Scientist: We have a nanobody and its target, a bacterial DUF952 domain-containing protein.

The target sequence is: MLLDIYKILTIEQWEKAQETGQVKVPLDEKDGFIHLSTATQLAATLSFFFEDCETLILLELKQQEFKETLIFEAPSPKDTRNSPFPHLYAPLNIAQVSKVWEIERGAFLLPKEILLKAEHS

The starting nanobody is: QVQLQESGGGLVQAGGSLRLSCAASGFTDSTDPSGWYRQAPGKEREFVAWISRGGNTEYADSVKGRFTISRDNAKNTVYLQMNSLKPEDTAVYYCARLAERNRGWYKYWGQGTQVTVSS

This is the structural model for those sequences.
């Protein structure tokens, strides 16, 4: 059973993705792959990296959209003890997005559907 | 209330053409990113074509060069021109639109239109 994977964007990044058809984020371009998360990884990612944003966009993706270009890797080469994160070594087109949520600052409450998936993974 | 309504499906001989239409009602921005998907019996739904807000297009490899997505902003309608149809193009075709409503973005789906390509 394949876990669903997620991309977090700012409103501005989502608006650009809708305009161009592709998801582009500066960190991804710097690192050479698209940073993604599983449901269990989302709460920490939101808490540590997006505190200044009032509203964020959460994109759900199905692993079946990405064949060998989706690789689960440690957060850094030196850290082999943490759960690996999904990295996509290919462009991310918004046509590959299965669901979109707007999530609000405050405690970054995740949609109930995602929380249930995280608890059952 | 928002609605997407597909039309233009039917039975066609291999090598023939069809044009699918997806009329939108209740949506206020005719440039919303939109696309087409299809699902054959016993198979998963698959991507066919997409048009971004800016007009950039993307196609599945299996239809590239034969299918064309386009948009008529005045009619709030998205089209799929399907040429050189093959039996393997037989499926229910669904249009989809990504639109902002109520401070969120939602992927809306039509109910589908059947395309049957006979050999």
């Amino acid at each position: 059973m394949l876990l669903d994977i997620y991309k977090i964007l700012t409103i501005e990044q989502w608006e650009k993705a809708q305009e161009t058809g592709q998801v582009k984020v500066p960190l991804d371009e710097k690192d050479g792959f698209i940073h993604l998360s599983t449901a269990t990884q989302l709460a920490a990612t939101l808490s540590f990296f997006f505190e200044d944003c009032e509203t964020l966009i959460l994109l759900e993706l199905k692993q079946q959209e990405f064949k060998e270009t989706l690789i689960f890797e440690a957060p850094s080469p030196k850290d082999t003890r943490n759960s690996p994160f999904p990295h996509l070594y290919a462009p991310l087109n918004i046509a590959q997005v299965s669901k979109v949520w707007e999530i609000e600052r405050g405690a970054f409450l995740l949609p109930k559907e995602i929380l249930l998936k995280a608890e059952h993974s | 209330q928002v609605q997407l309504q597909e039309s233009g499906g039917g039975l066609v001989q291999a090598g023939g053409s069809l044009r699918l239409s997806c009329a939108a009602s209740g949506f206020t921005d005719s440039t919303d990113p939109s696309g087409w998907y299809r699902q054959a019996p016993g198979k998963e739904r698959e991507f066919v074509a997409w048009i971004s807000r800016g007009g950039n297009t993307e196609y599945a490899d299996s239809v590239k060069g034969r299918f064309t997505i386009s948009r008529d902003n005045a009619k709030n309608t998205v089209y799929l021109q399907m040429n050189s149809l093959k039996p393997e193009d037989t499926a229910v075709y669904y249009c989809a639109r990504l639109a902002e409503r109520n401070r969120g973005w939602y992927k809306y789906w039509g109910q589908g239109t059947q395309v049957t390509v006979s050999s």

How does it sit?

Colleague: Numbering each chain sequentially, CDR2 lies along target Q18, E19 and T20 at the end of a helix. Binder P33, Y37, F47 and W50 gather around target I94 and A95, while CDR3 reaches target W14 and the strand carrying V100 and E104. All structures and outcomes here are computed predictions, not measurements.

Scientist: The starting design is our first template. What happens with S52T and R53D in CDR2?

Colleague: S52 hydrogen-bonds to the target E19 backbone and rests against T20; R53 bonds to target Q18 and touches E19. The pair is a predicted loss, with no reliable placement of the nanobody. Threonine may crowd the helix, or aspartate may repel target E19.

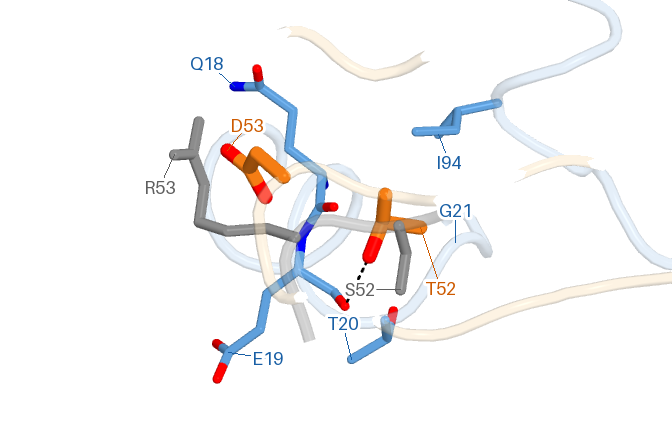
Binder S52T and R53D near target Q18, E19 and T20, with old side chains gray, new ones orange and target residues blue. Here and below, any dashes link polar atoms that lie close in one sampled model; some don't hold up in repeat predictions, and the text doesn't count them.

Scientist: What about G54V in CDR2 with R103K in CDR3?

Colleague: G54 shares a backbone hydrogen bond with target E19, and R103 forms a salt bridge with target E104. This step is predicted to diminish binding, and the pose is uncertain. Lysine keeps the charge, which casts suspicion on valine's bulk, but either could be responsible.

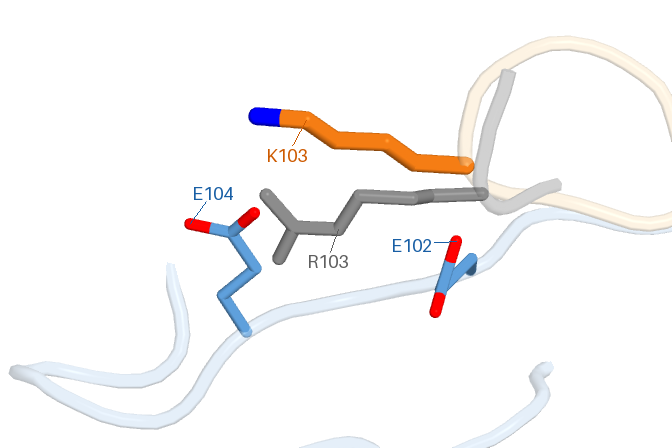
Binder R103K near target E102 and E104, with the variant laid onto the template's pose.

Scientist: And G54I with E58D, both in CDR2?

Colleague: G54 has that bond to target E19, whereas E58 only grazes target N93. The result is a predicted loss, without a dependable structure. A branched side chain may not suit the glycine site, though the mutations aren't separated.

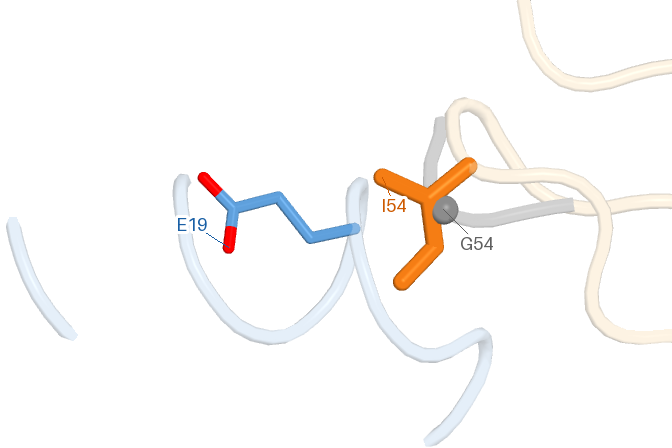
Binder G54I beside target E19.

Scientist: What does R103S do alone?

Colleague: It replaces the arginine paired with target E104, and is predicted to diminish binding. New contacts can't be assigned, but short, neutral serine probably cannot substitute for a long positive side chain beside this acidic strand.

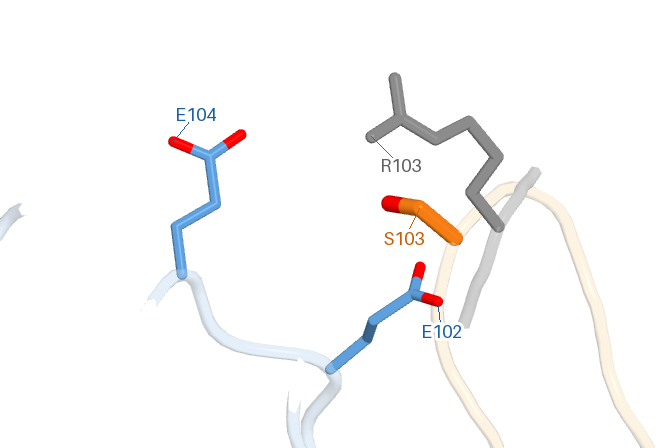
Binder R103S near target E102 and E104.

Scientist: Suppose we combine S52R with K107H.

Colleague: Both original residues bond to target backbone, S52 at E19 and K107, in CDR3, at V97. Changing them gives a predicted loss and no clear binding arrangement. Arginine may be too large for the first site, or histidine too short for the second.

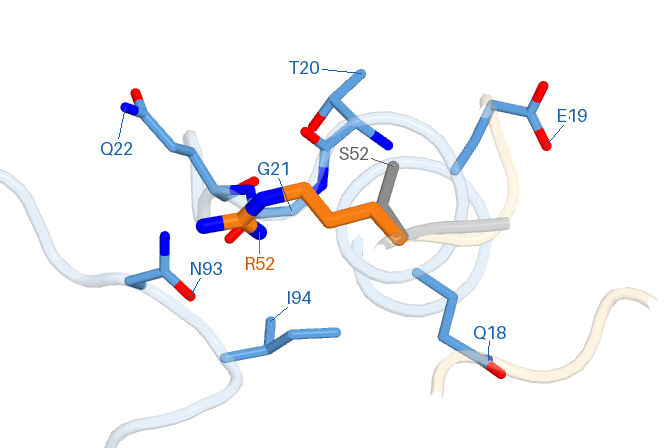
Binder S52R near target E19, T20 and N93, with the variant laid onto the template's pose.

Scientist: How does W105H fare?

Colleague: This CDR3 tryptophan nestles against target W14, I57 and V100. Histidine is predicted to diminish binding, and leaves the placement unresolved. Its smaller, more polar ring probably covers that hydrophobic patch less well.

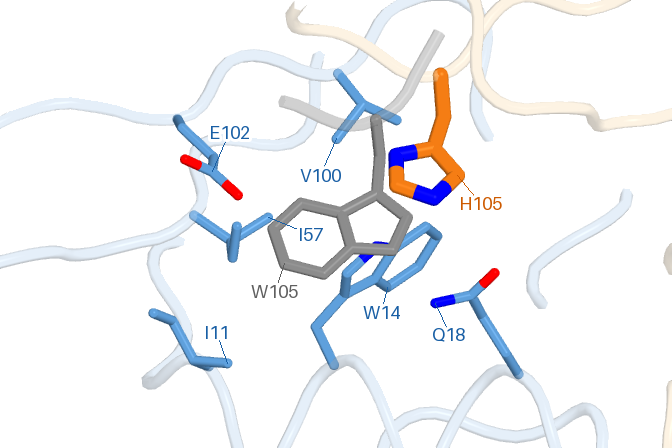
Binder W105H among target W14, I57 and V100.

Scientist: And G54F by itself?

Colleague: That puts an aromatic ring where glycine meets the target E19 backbone. It is a predicted loss, so the starting design remains the template. There is no trustworthy pose, but the loop may need glycine's small size or unusual backbone freedom.

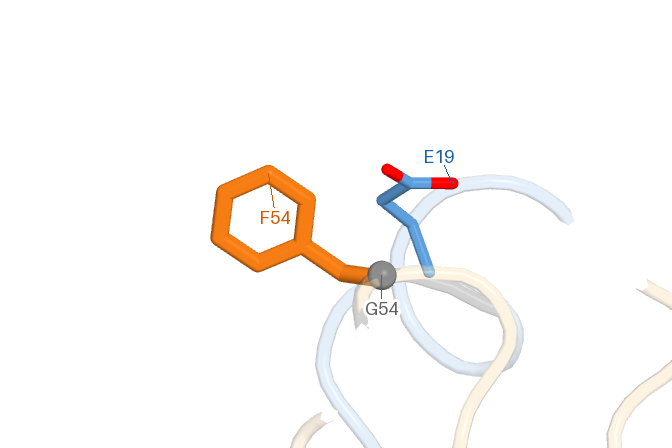
Binder G54F beside target E19, with the variant laid onto the template's pose.

Scientist: E100R reverses a charge in CDR3. What follows?

Colleague: Binder E100 has no consistent contact with the target. The mutation brings a large predicted gain and becomes the template. R100 forms a salt bridge with target E102, and backbone hydrogen bonds appear from binder R103 to target E102 and from binder W105 to target V100. Replacing a negative charge near an acidic strand probably lets the loop settle along its edge.

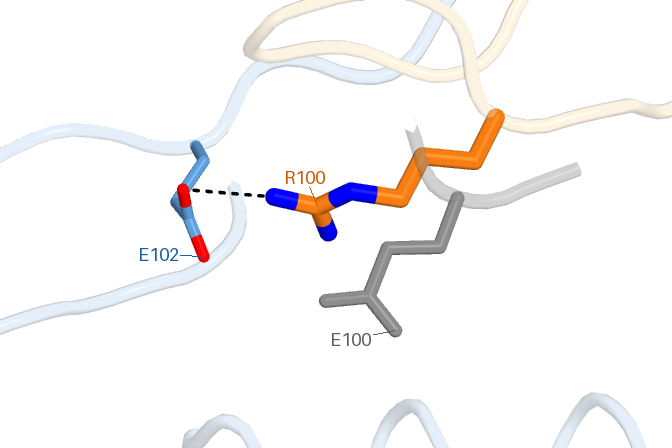
Binder E100R beside target E102.

Scientist: On that template, what about G54A?

Colleague: It adds just a methyl group to the glycine bonded to target E19. This is a predicted loss and isn't kept. Alanine preserves the backbone bond and also touches target E19, so the contacts don't explain the result. Strain in the loop is one possibility.

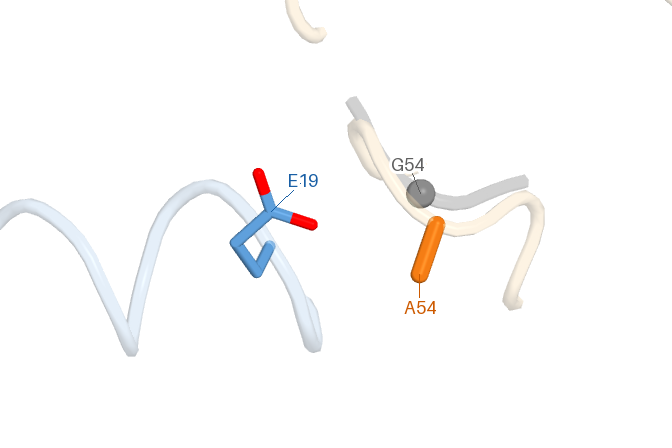
Binder G54A beside target E19.

Scientist: What comes of R53K with N102G?

Colleague: R53 holds target Q18 through backbone and side-chain hydrogen bonds, while binder N102, in CDR3, has no lasting partner. Together the mutations are predicted to boost binding, and both enter the template. K53 keeps the backbone bond and lies against target Q18 and E19, though the side-chain bond goes, as does binder P33's contact with target Q18. G102 still has no steady partner. Glycine might ease the CDR3 turn, but neither mutation can take the credit alone.

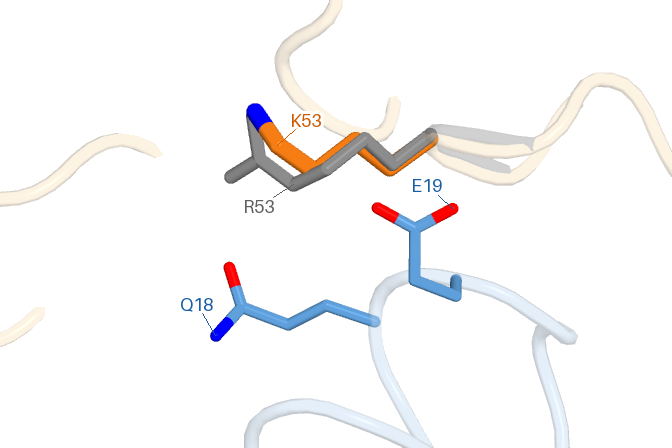
Binder R53K beside target Q18 and E19.

Scientist: And S52V with R103G?

Colleague: S52 still meets target E19 and T20. R103 by now forms salt bridges with target E102 and E104, plus a backbone bond to E102. The step gives a large predicted loss, with no settled pose. Valine lacks serine's hydroxyl and glycine lacks arginine's charge, so both loops may lose an anchor.

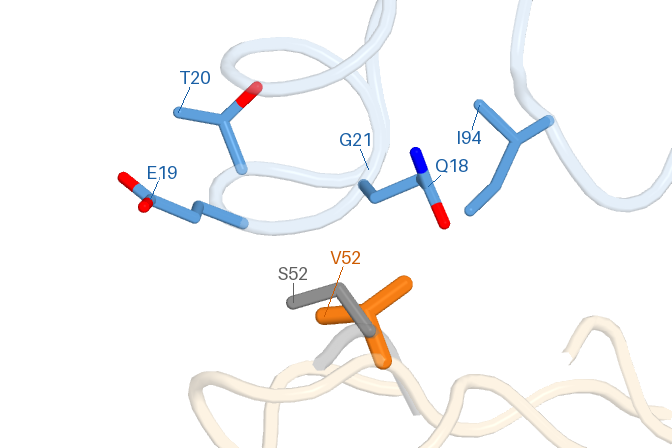
Binder S52V near target Q18, E19 and T20.

Scientist: What happens with L98W in CDR3?

Colleague: The leucine rests against target W14. Tryptophan is predicted to diminish binding sharply. It bonds to the target I94 backbone and touches target V97 through V100, but leaves W14. Binder P33 regains target Q18, while binder K53 and Y106 lose their packing against target Q18 and K99, respectively. The larger ring may unsettle the surrounding fit despite its new contacts.

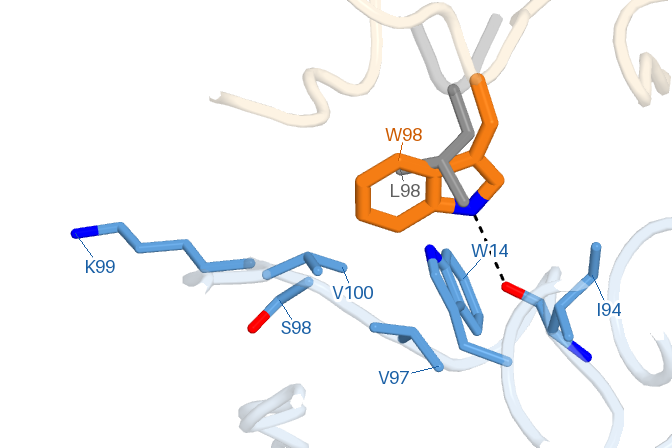
Binder L98W among target W14, I94 and V97 through V100.

Scientist: How about K53R, restoring arginine, with G104V in CDR3?

Colleague: K53 has its backbone bond to target Q18 and touches Q18 and E19; binder G104 only brushes target V100 and W101. This is a predicted gain, and the template takes both mutations. R53 recovers its side-chain bond to target Q18, which binder P33 touches again. V104 sits against target K99 and W101, plausibly adding nonpolar contact that glycine couldn't supply. Either change, or both, could contribute.

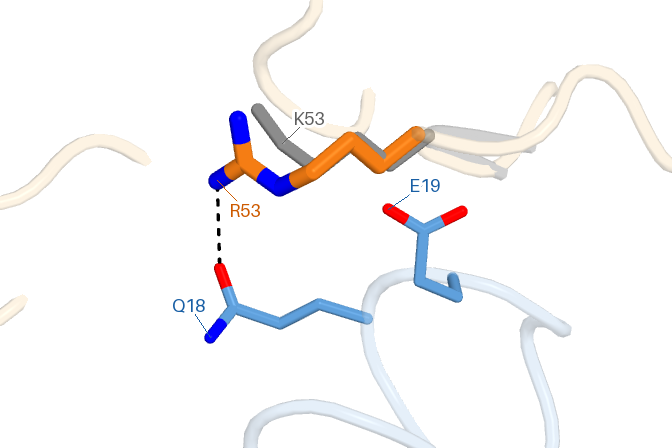
Binder K53R beside target Q18 and E19.

Scientist: From there, what do S52R and Y106R do?

Colleague: S52 bonds to the target E19 backbone, and Y106, in CDR3, leans on target K99. A large predicted loss follows, and the complex can't be placed reliably. Arginine might crowd the helix at the first site or repel target K99 at the second.

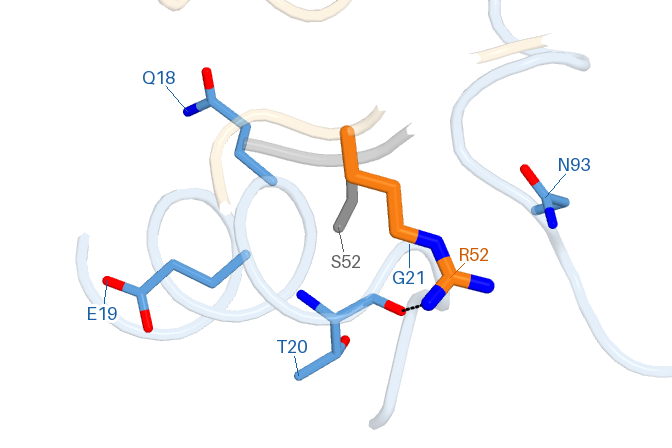
Binder S52R near target E19, T20 and N93.

Scientist: And S52R with G55A, within CDR2?

Colleague: S52 sits against target E19 and T20, while G55 scarcely reaches E19. This pair is predicted to diminish binding greatly, with no convincing pose. Every step replacing S52 fares poorly, suggesting a snug polar site, although each includes another mutation.

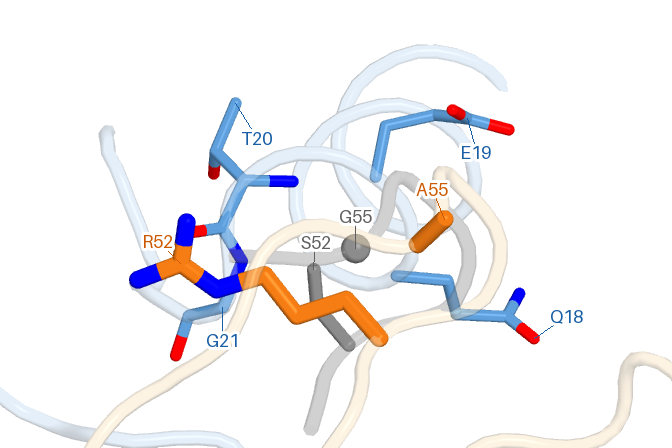
Binder S52R and G55A near target Q18 through G21.

Scientist: What about G54R?

Colleague: It puts a positive side chain on the residue whose backbone bonds to target E19. The predicted loss is large. R54 touches target E19 and forms a salt bridge with it; binder S52 and N56 also gain contacts there, and binder Y37 with target A95. However, binder positions 52 and 54 lose their hydrogen bonds to the target E19 backbone, and binder P33 leaves target Q18 and I94. The charge pair apparently cannot compensate for disturbing that close fit.

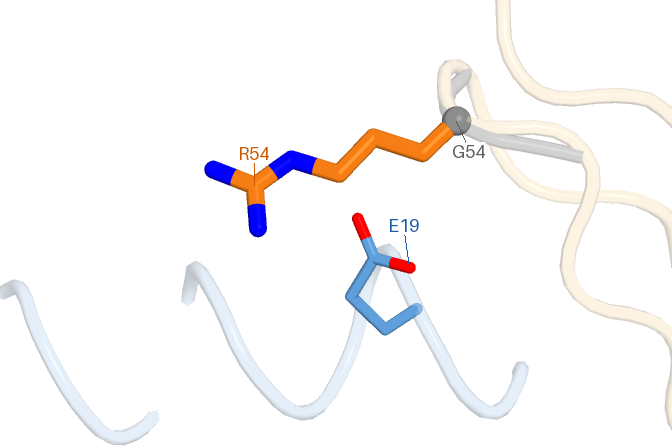
Binder G54R beside target E19, with the old binder laid onto the new pose.

Scientist: Which design ranks highest overall?

Colleague: The template carrying E100R, N102G and G104V, with arginine back at position 53. It shows a large predicted gain over the start and a confidently modelled interface.

Its sequence is: QVQLQESGGGLVQAGGSLRLSCAASGFTDSTDPSGWYRQAPGKEREFVAWISRGGNTEYADSVKGRFTISRDNAKNTVYLQMNSLKPEDTAVYYCARLARRGRVWYKYWGQGTQVTVSS

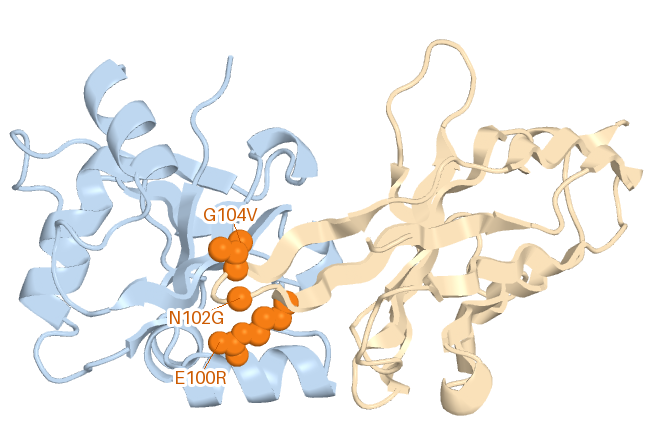
The whole final complex, with the target pale blue, the binder pale orange and side chains that differ from the start as orange spheres.

Scientist: So what does this target want from a binder?

Colleague: The predictions favor a CDR3 that bonds backbone to backbone with the target strand and offers long positive side chains, R100 and R103, to the acidic patch around target E102. They favor a large aromatic, W105, over target W14, I57 and V100, with the moderately sized L98 alongside. Binder V104 and Y106 cover target K99, though the gains involving V104 and G102 come only from paired mutations.

At the helix, they favor a compact CDR2: glycine at 54, probably a small hydrogen-bonding serine at 52, and arginine or lysine at 53. Binder P33, Y37, F47 and W50 hold the patch at target I94 and A95, but no alternatives are compared there. Avoid adding a side chain at binder position 54, enlarging 98 to tryptophan, shrinking 105 to histidine or removing the charge at 103, and be wary of new contacts that cost backbone hydrogen bonds.